Mutating a nanobody against a DnaB-like helicase domain

The target was a DnaB-like helicase N-terminal domain-containing protein from Bacillaceae.

Target sequence: MQNNYNDVYNIEAEQVVLGCILQKPELIKDATVKSEEFSWEKHQIIFKSMKALDKDGEPIDYVTLVSKLGNIKIEQIGGVSYLQQLGESVPSVEHLLHSYRIGLNITKRE

Starting nanobody binder, numbered sequentially along the chain: QVQLVESGGGLVQVGGSLRLSCVVSGSIFSTGDIGWYRQAPGKRREMVADIGSNGAAWYAGSVKGRFTISRDNAKKTSYLQMNNVKPEDTGVYYCRLWAGGSYWGQGTQVTVSS

Co-folded model of the target and the binder:
């Protein structure tokens, strides 16, 4: 049975991780979290698509993600607007890496 | 300035129904996700249901089939219909608007009694 733990701290940490990758795509190389460690299904879907783009040597941005996800998965995650909101949720450039590392640690759940 | 106000909480018997409302002030409502969260004493606040701006809904396994989330963009309101309530549904229910950041309501108490 999968753990459906939906603690607000996990959800917000996941949003920070994904948003940081959208702002600085090279961070995907440093993501030590697995897709299954995201507690919210829409975040698993988004992260899998980011990993797939990286594996294929394609850039990660809104356009490539929309293309990789396709119409069905875009609807499942809440539309293109959800991706835009993730990117807009990122702290200032000054604190981006710090917030990313905190988010990874919470999402990873050791 | 964004404000969220929950209402509709109260005492409900096991197996009963209750409808919560969350009214959002401000223009940001239409692009954000609305989530309902709950917090029981001594527990962390957990997401119960979420509805995207496109209307896609998500439910935690513990409430799926019993709760229904909806939104009325014209009224800037989200509803949480709680049916067949159980003792474990007791807690403070919060609505959250997520639009690049979180905006929270004050919470409304739901108490399920036998």
């Amino acid at each position: 049975m999968q753990n459906n733990y939906n603690d607000v701290y996990n959800i917000e940490a996941e949003q920070v991780v994904l948003g940081c990758i959208l702002q600085k795509p090279e961070l995907i190389k440093d993501a030590t979290v697995k897709s299954e460690e995201f507690s919210w299904e829409k975040h698993q879907i988004i992260f899998k698509s980011m990993k797939a783009l990286d594996k294929d040597g394609e850039p990660i941005d809104y356009v490539t993600l929309v293309s990789k996800l396709g119409n069905i998965k875009i609807e499942q995650i809440g539309g293109v607007s959800y991706l835009q909101q993730l990117g807009e949720s990122v702290p200032s450039v000054e604190h981006l890496l710090h917030s990313y590392r905190i988010g990874l640690n919470i999402t990873k759940r050791e | 300035q964004v404000q969220l106000v929950e209402s509709g909480g109260g005492l409900v018997q096991v197996g009963g129904s209750l409808r919560l409302s969350c009214v959002v002030s401000g223009s940001i409502f239409s692009t954000g996700d609305i989530g309902w969260y709950r917090q029981a004493p001594g527990k962390r606040r957990e997401m119960v249901a979420d509805i995207g701006s496109n209307g896609a809904a998500w439910y935690a396994g513990s409430v799926k089939g019993r709760f229904t989330i909806s939104r009325d963009n014209a009224k800037k309101t989200s509803y949480l219909q709680m049916n067949n309530v159980k003792p474990e549904d007791t807690g403070v229910y919060y609505c959250r608007l997520w639009a690049g950041g979180s905006y929270w309501g004050q919470g409304t108490q739901v108490t399920v009694s036998s």

All structures here were computed, and every effect on binding was inferred from those models rather than measured.

Trial 1. Under T31L/D33I/W98T, predicted binding was far worse than for the starting design. In the binder's CDR1, Thr31 had only grazed the target, while Asp33 had formed a salt bridge with target Lys42 and rested against Tyr82. Trp98, in CDR3, had covered target Gln15, Tyr82, Gln85, Leu86 and Ser89, a patch threonine is probably too small to span. The variant could not be placed reliably, and no single mutation could be blamed.

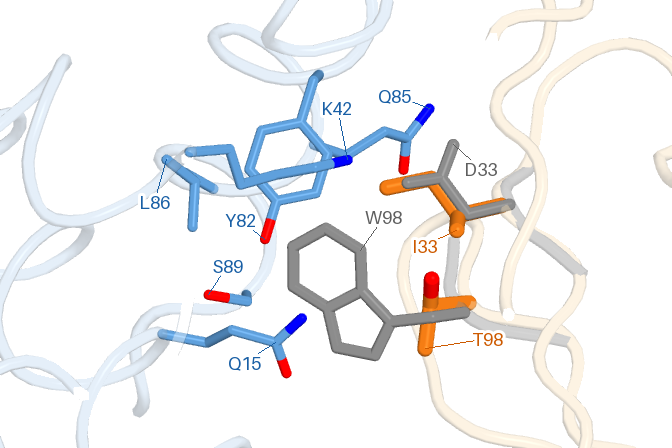
W98T and D33I laid onto the earlier pose near target Gln15, Lys42 and Tyr82, with old side chains gray, new ones orange and target residues blue. Dashes in these pictures mark polar contacts in a single prediction; the text goes by what most predictions agree on, which may be fewer bonds.

Trial 2. Introduced into the binder, T31K/D33E/N54D gave a severely compromised predicted affinity. Asn54, in CDR2, had hydrogen-bonded to the backbone of target Glu75 and lain against Gly78. Aspartate lacks asparagine's hydrogen-bond donor, and glutamate at 33 kept the charge but lengthened the side chain. Either could have mattered, as could the added lysine; no dependable complex emerged to tell us.

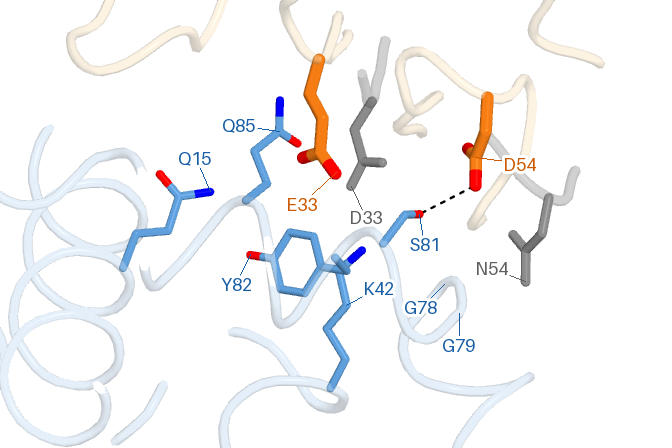
D33E and N54D, with target Lys42, Gly78 and Tyr82.

Trial 3. When introduced into this binder, D33Q/R96F/G100A greatly impaired predicted binding. In CDR3, Arg96 had paired with target Glu12 and hydrogen-bonded to Gln15, while Gly100 had bonded to Gln85 through its backbone. Phenylalanine cannot reproduce arginine's polar contacts, but with three changes and no settled pose, the cause stayed open.

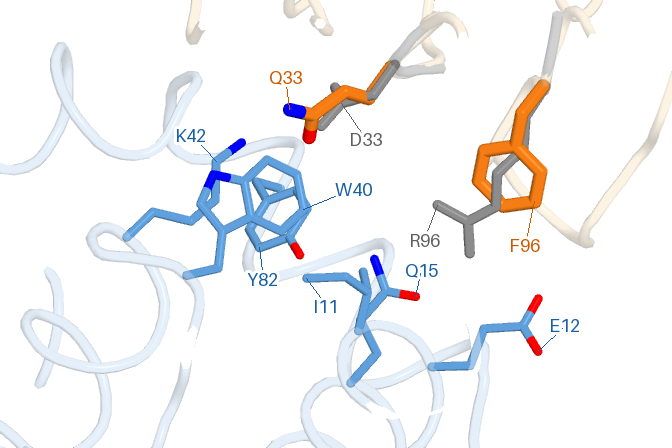
D33Q and R96F laid onto the earlier pose, near target Glu12, Gln15 and Lys42.

Trial 4. If D33P alone was introduced, the models said, binding would weaken sharply. Proline removed the charge facing target Lys42, but it also restricts the backbone and lacks an amide hydrogen. With the binding mode now uncertain, a distorted CDR1 was a plausible explanation.

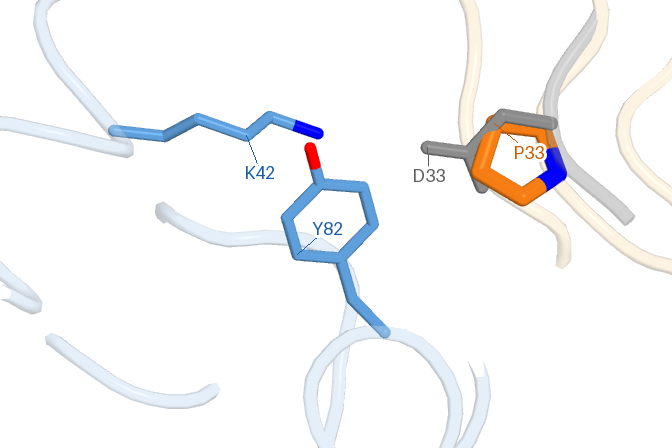
D33P laid onto the earlier pose, beside target Lys42 and Tyr82.

Trial 5. When we put T31P/A56S/G100N into the binder, predicted affinity fell steeply. Pro31 gained a backbone hydrogen bond to target Gln85, but Gly100's bond to that residue disappeared, and Asn100 merely brushed Glu88. Position 56, in CDR2, stayed at the margin. These modest changes did not readily explain so large a drop.

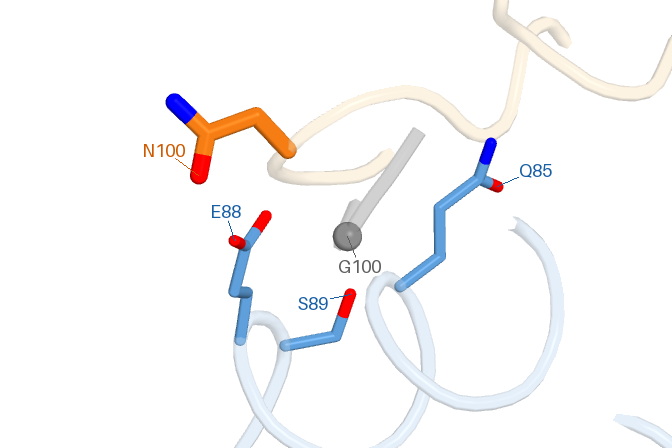
G100N, with target Gln85, Glu88 and Ser89.

Trial 6. Under N54H/W98H/S102N, predicted binding was much worse. All three original residues had made hydrogen bonds to the target: Asn54 to the Glu75 backbone, Trp98 to Gln15, and Ser102, in CDR3, to Glu12. Histidine at 98 offered a smaller, more polar ring, perhaps a poor cover for target Tyr82 and Leu86, though no trustworthy pose was available to check.

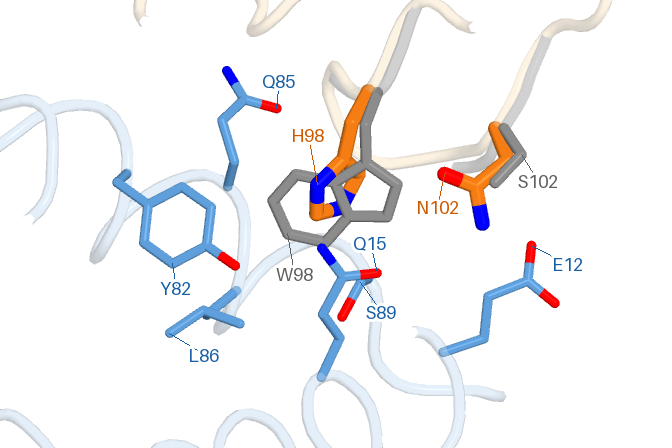
W98H and S102N laid onto the earlier pose, near target Glu12, Gln15, Tyr82 and Leu86.

Trial 7. Introduced by itself, D33I gave a badly compromised predicted affinity. It set a branched hydrocarbon where aspartate had met target Lys42 and Tyr82, and the models found no convincing complex. This mutation could therefore have accounted for trial 1 unaided. The starting design was still the running best.

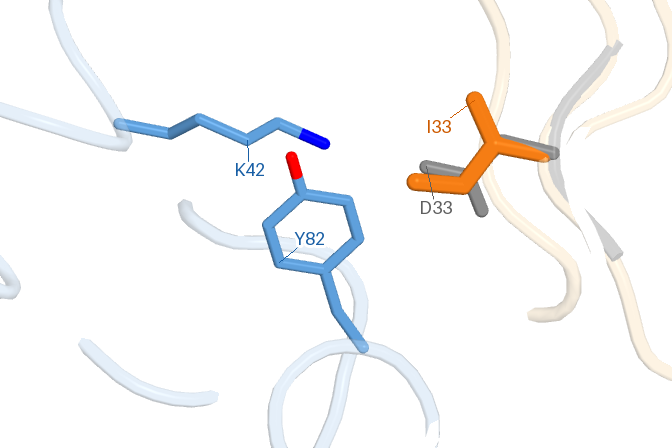
D33I laid onto the earlier pose, beside target Lys42 and Tyr82.

Trial 8. When introduced into this binder, N54T improved predicted binding. Threonine kept the hydrogen bond to the target's Glu75 backbone and the contact with Gly78, and also packed against Glu75. Nearby, binder Ser53 gained a bond to the backbone of target Gly78, and binder Ala56 settled against Gln76. A compact polar side chain apparently let CDR2 sit more snugly. We carried N54T forward as the running best.

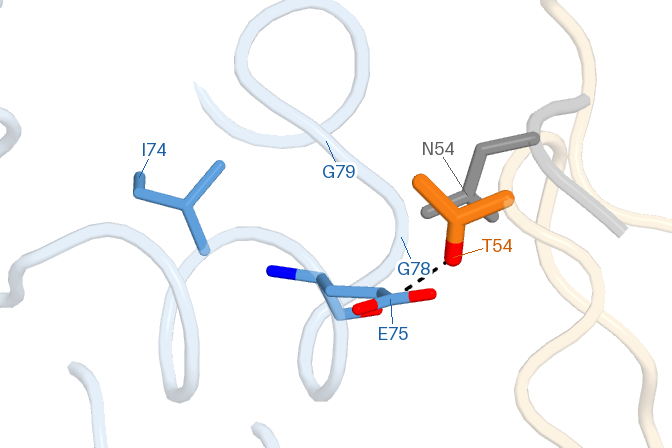
N54T, with target Ile74, Glu75, Gly78 and Gly79.

Trial 9. If T54R was then introduced, binding was expected to weaken drastically. Arginine might seem a natural partner for target Glu75, but threonine's hydrogen bond had been to that residue's backbone. A long, charged side chain probably could not fit so close, and the pose became unreliable.

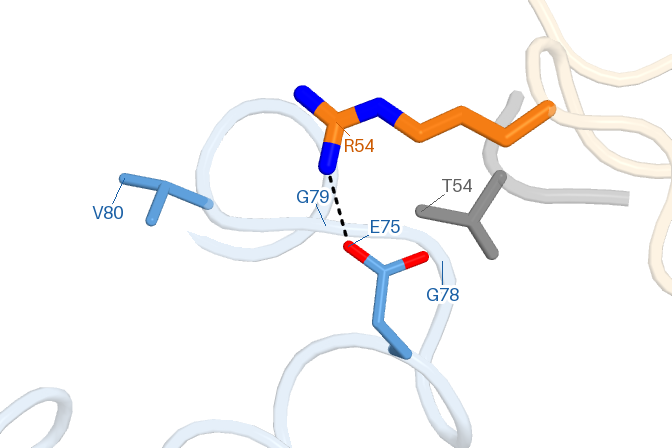
T54R, with target Glu75, Gly78, Gly79 and Val80.

Trial 10. When we put S102D into the binder, predicted affinity fell. In the running best, Ser102 made only glancing contact with target Glu12. Aspartate brought a negative charge close to that glutamate, so repulsion was the likely cost. Even a marginal position has to suit its neighbor's charge.

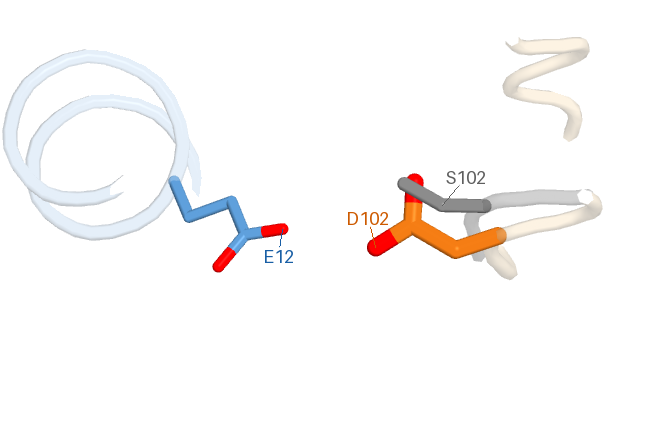
S102D, beside target Glu12.

Trial 11. Under T31N, predicted binding was essentially unaffected. Thr31 had by now been making backbone hydrogen bonds with target Ser81 and Gln85, and asparagine kept the one to Gln85. Contacts through the backbone may explain why this polar swap mattered little. We retained threonine.

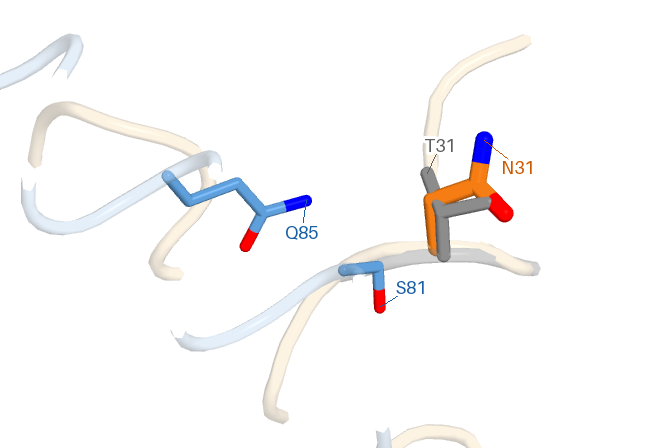
T31N, with target Ser81 and Gln85.

Trial 12. Introduced into the binder, T54I gave a predicted affinity that was heavily compromised. Isoleucine branches like threonine, but is larger and has no hydroxyl to offer the target's Glu75 backbone. No credible pose remained. Taken with the arginine, this suggested that the site needed both small size and polarity.

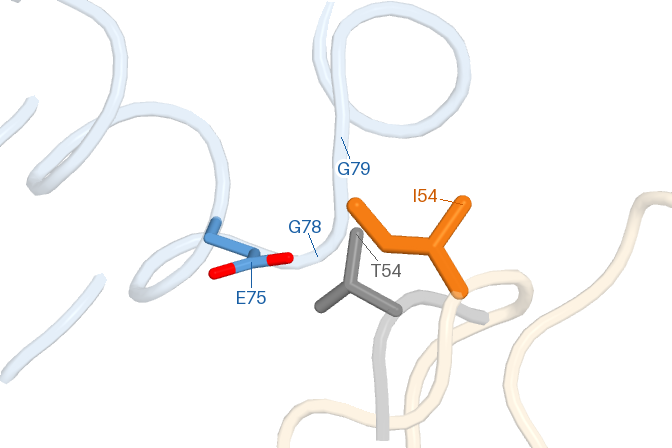
T54I, with target Glu75, Gly78 and Gly79.

Trial 13. When introduced into this binder, G100Q strongly impaired predicted binding. Gly100 had only skimmed target Gln85, Glu88 and Ser89, yet the variant had no well-defined placement. Those light contacts did not explain the loss. Glycine may have allowed a particular CDR3 turn, or a close approach that a side chain obstructed.

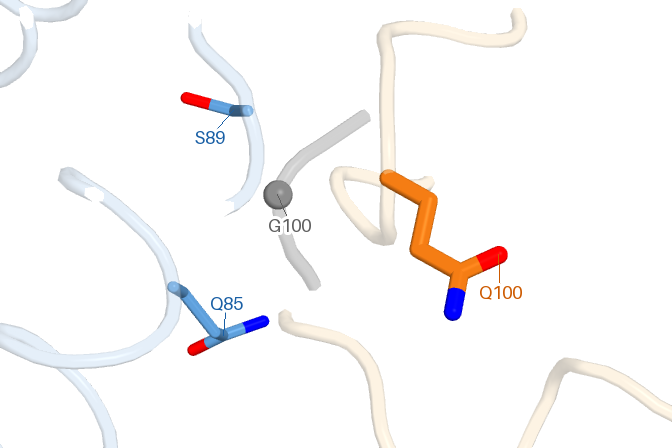
G100Q, with target Gln85 and Ser89.

Trial 14. If D33S was introduced, the prediction was that binding would stay about the same. Serine gave up both the salt bridge to target Lys42 and the packing on Tyr82, making no lasting contact of its own. So the salt bridge appeared dispensable, and the earlier losses here more likely reflected shape or crowding. Asp33 stayed in the running best.

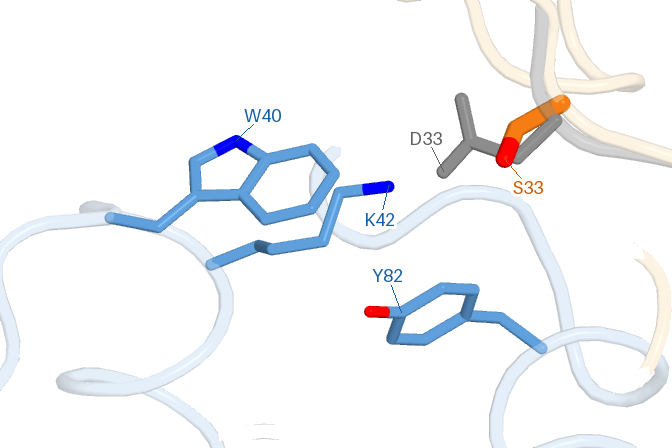
D33S, with target Trp40, Lys42 and Tyr82.

Trial 15. When we put A56F/W58F/A99S into the binder, predicted affinity held. Phe56 lay against target Gln76, as alanine had. At CDR2 position 58, phenylalanine traded tryptophan's contacts with target Asn6 and Trp40 for Glu41, Lys42 and Gln76, while binder Met47 picked up packing on Asn6. Ser99, in CDR3, added a hydrogen bond to target Gln85. Gains and losses may have canceled, and we did not adopt this set.

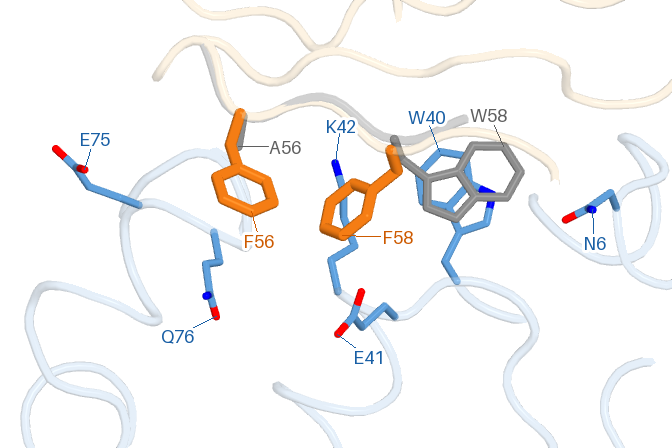
W58F and A56F, with target Asn6, Trp40, Glu41, Lys42 and Gln76.

Trial 16. Under D33Y, predicted binding was far worse. A large aromatic ring replaced the short acid beside target Lys42 and Tyr82, and the complex could no longer be modeled with confidence. Since serine had been tolerated, excess bulk was a better explanation than lost charge.

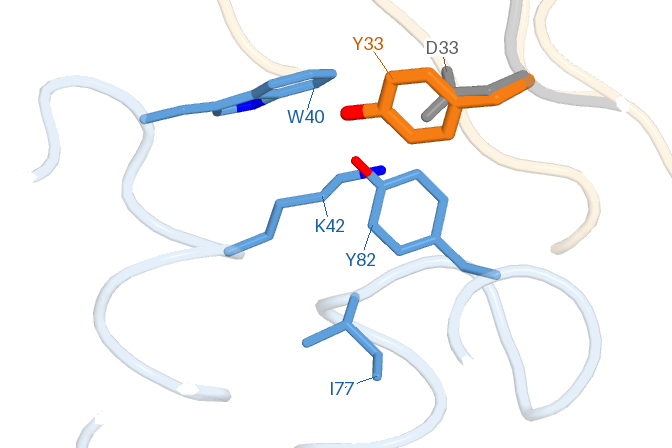
D33Y laid onto the earlier pose, among target Trp40, Lys42, Ile77 and Tyr82.

Trial 17. Introduced into the binder, D33R gave a greatly compromised predicted affinity. Arginine put a long, positive side chain where aspartate had paired with target Lys42. There was no firm pose to inspect, but crowding and repulsion could both have contributed.

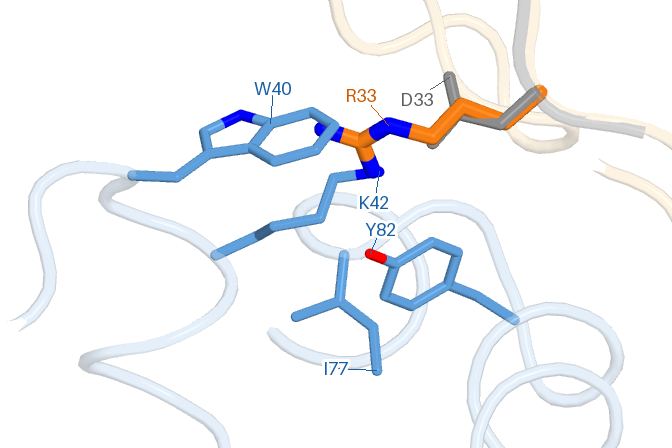
D33R laid onto the earlier pose, among target Trp40, Lys42, Ile77 and Tyr82.

Trial 18. When introduced into this binder, A56F/W98F/A99S greatly improved predicted binding. Phe98 lost tryptophan's hydrogen bond to target Gln15 but still covered Gln15, Tyr82, Gln85, Leu86 and Ser89. Phe56 packed on target Glu75 as well as Gln76, while Ser99 only grazed Gln85. Binder Arg45 and Glu46 gained packing on target Val8 and Asn6, respectively. Binder Trp58 exchanged Asn6 for Glu41, and Thr31 lost its bond to Gln85. Trial 15 had shared two of these mutations, which hinted that Phe98 fitted better, but it had also changed Trp58, so the credit could not be isolated. All three joined N54T in the running best.

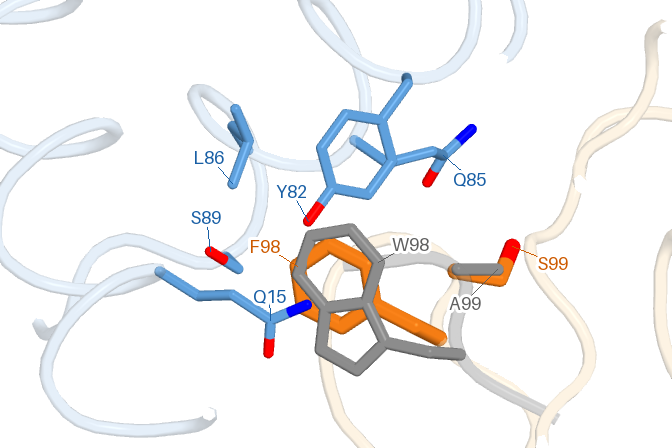
W98F and A99S, with target Gln15, Tyr82, Gln85, Leu86 and Ser89.

Trial 19. If F56S/F98M/G100H was introduced, binding was predicted to weaken greatly. Ser56 made no steady contact, and Met98 reached only target Tyr82 and Gln85. His100 bonded to target Glu88 in place of glycine's backbone bond to Gln85. The binder shifted, with Thr54 losing its hold on target Glu75 and Glu46 leaving target Asn6. One new hydrogen bond apparently could not offset so much lost packing.

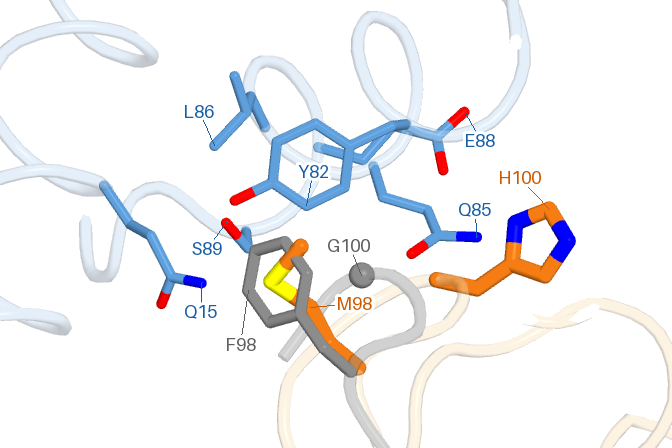
F98M and G100H, with target Gln15, Tyr82, Gln85, Leu86, Glu88 and Ser89.

The best design overall came from trial 18. It carried N54T/A56F/W98F/A99S and was predicted to bind far better than the starting nanobody.

Final sequence: QVQLVESGGGLVQVGGSLRLSCVVSGSIFSTGDIGWYRQAPGKRREMVADIGSTGFAWYAGSVKGRFTISRDNAKKTSYLQMNNVKPEDTGVYYCRLFSGGSYWGQGTQVTVSS

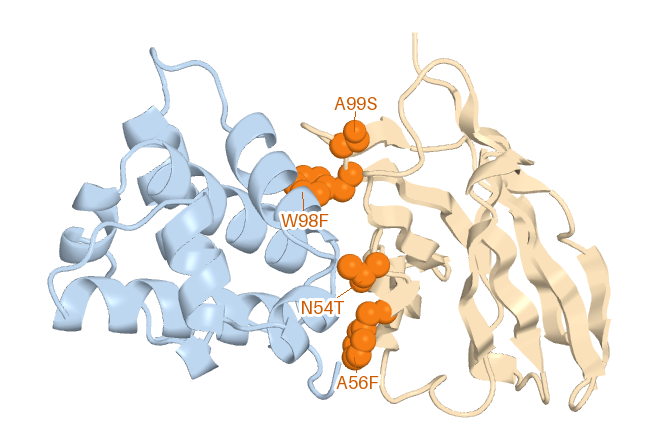
The whole final complex, with the target pale blue, the binder pale orange and the side chains that differ from the start as orange spheres.

So what did this target want from a binder? The predictions favored a sizable, nonpolar aromatic ring at binder position 98, spread over the target's helical patch of Gln15, Tyr82, Gln85, Leu86 and Ser89. Phenylalanine served in the best design, with Arg96 bonding to target Gln15 and glycine kept at 100. In CDR2, they favored small, polar threonine at 54 against the target's Glu75 backbone and Gly78. Phe56 and Trp58 added aromatic packing around target Glu75, Gln76 and Trp40 to Lys42, although neither was tested alone. Binder position 33 suited a short polar residue, either aspartate or serine.

The binder's framework also carried part of the modeled interface. Tyr37, Arg44 to Met47 and Trp104 held the target's N-terminal stretch around Asn6 to Tyr9, while Asp50 in CDR2 paired with target Lys42. None of these was mutated, so their preferences remained untested.

The predictions argued against bulk or proline at binder position 33, long or hydrophobic side chains at 54, and a negative charge at 102 beside target Glu12. Every variant that replaced Gly100 also fared poorly, though only glutamine was tried alone. Overall, the models favored a close fit over simply adding polar bonds.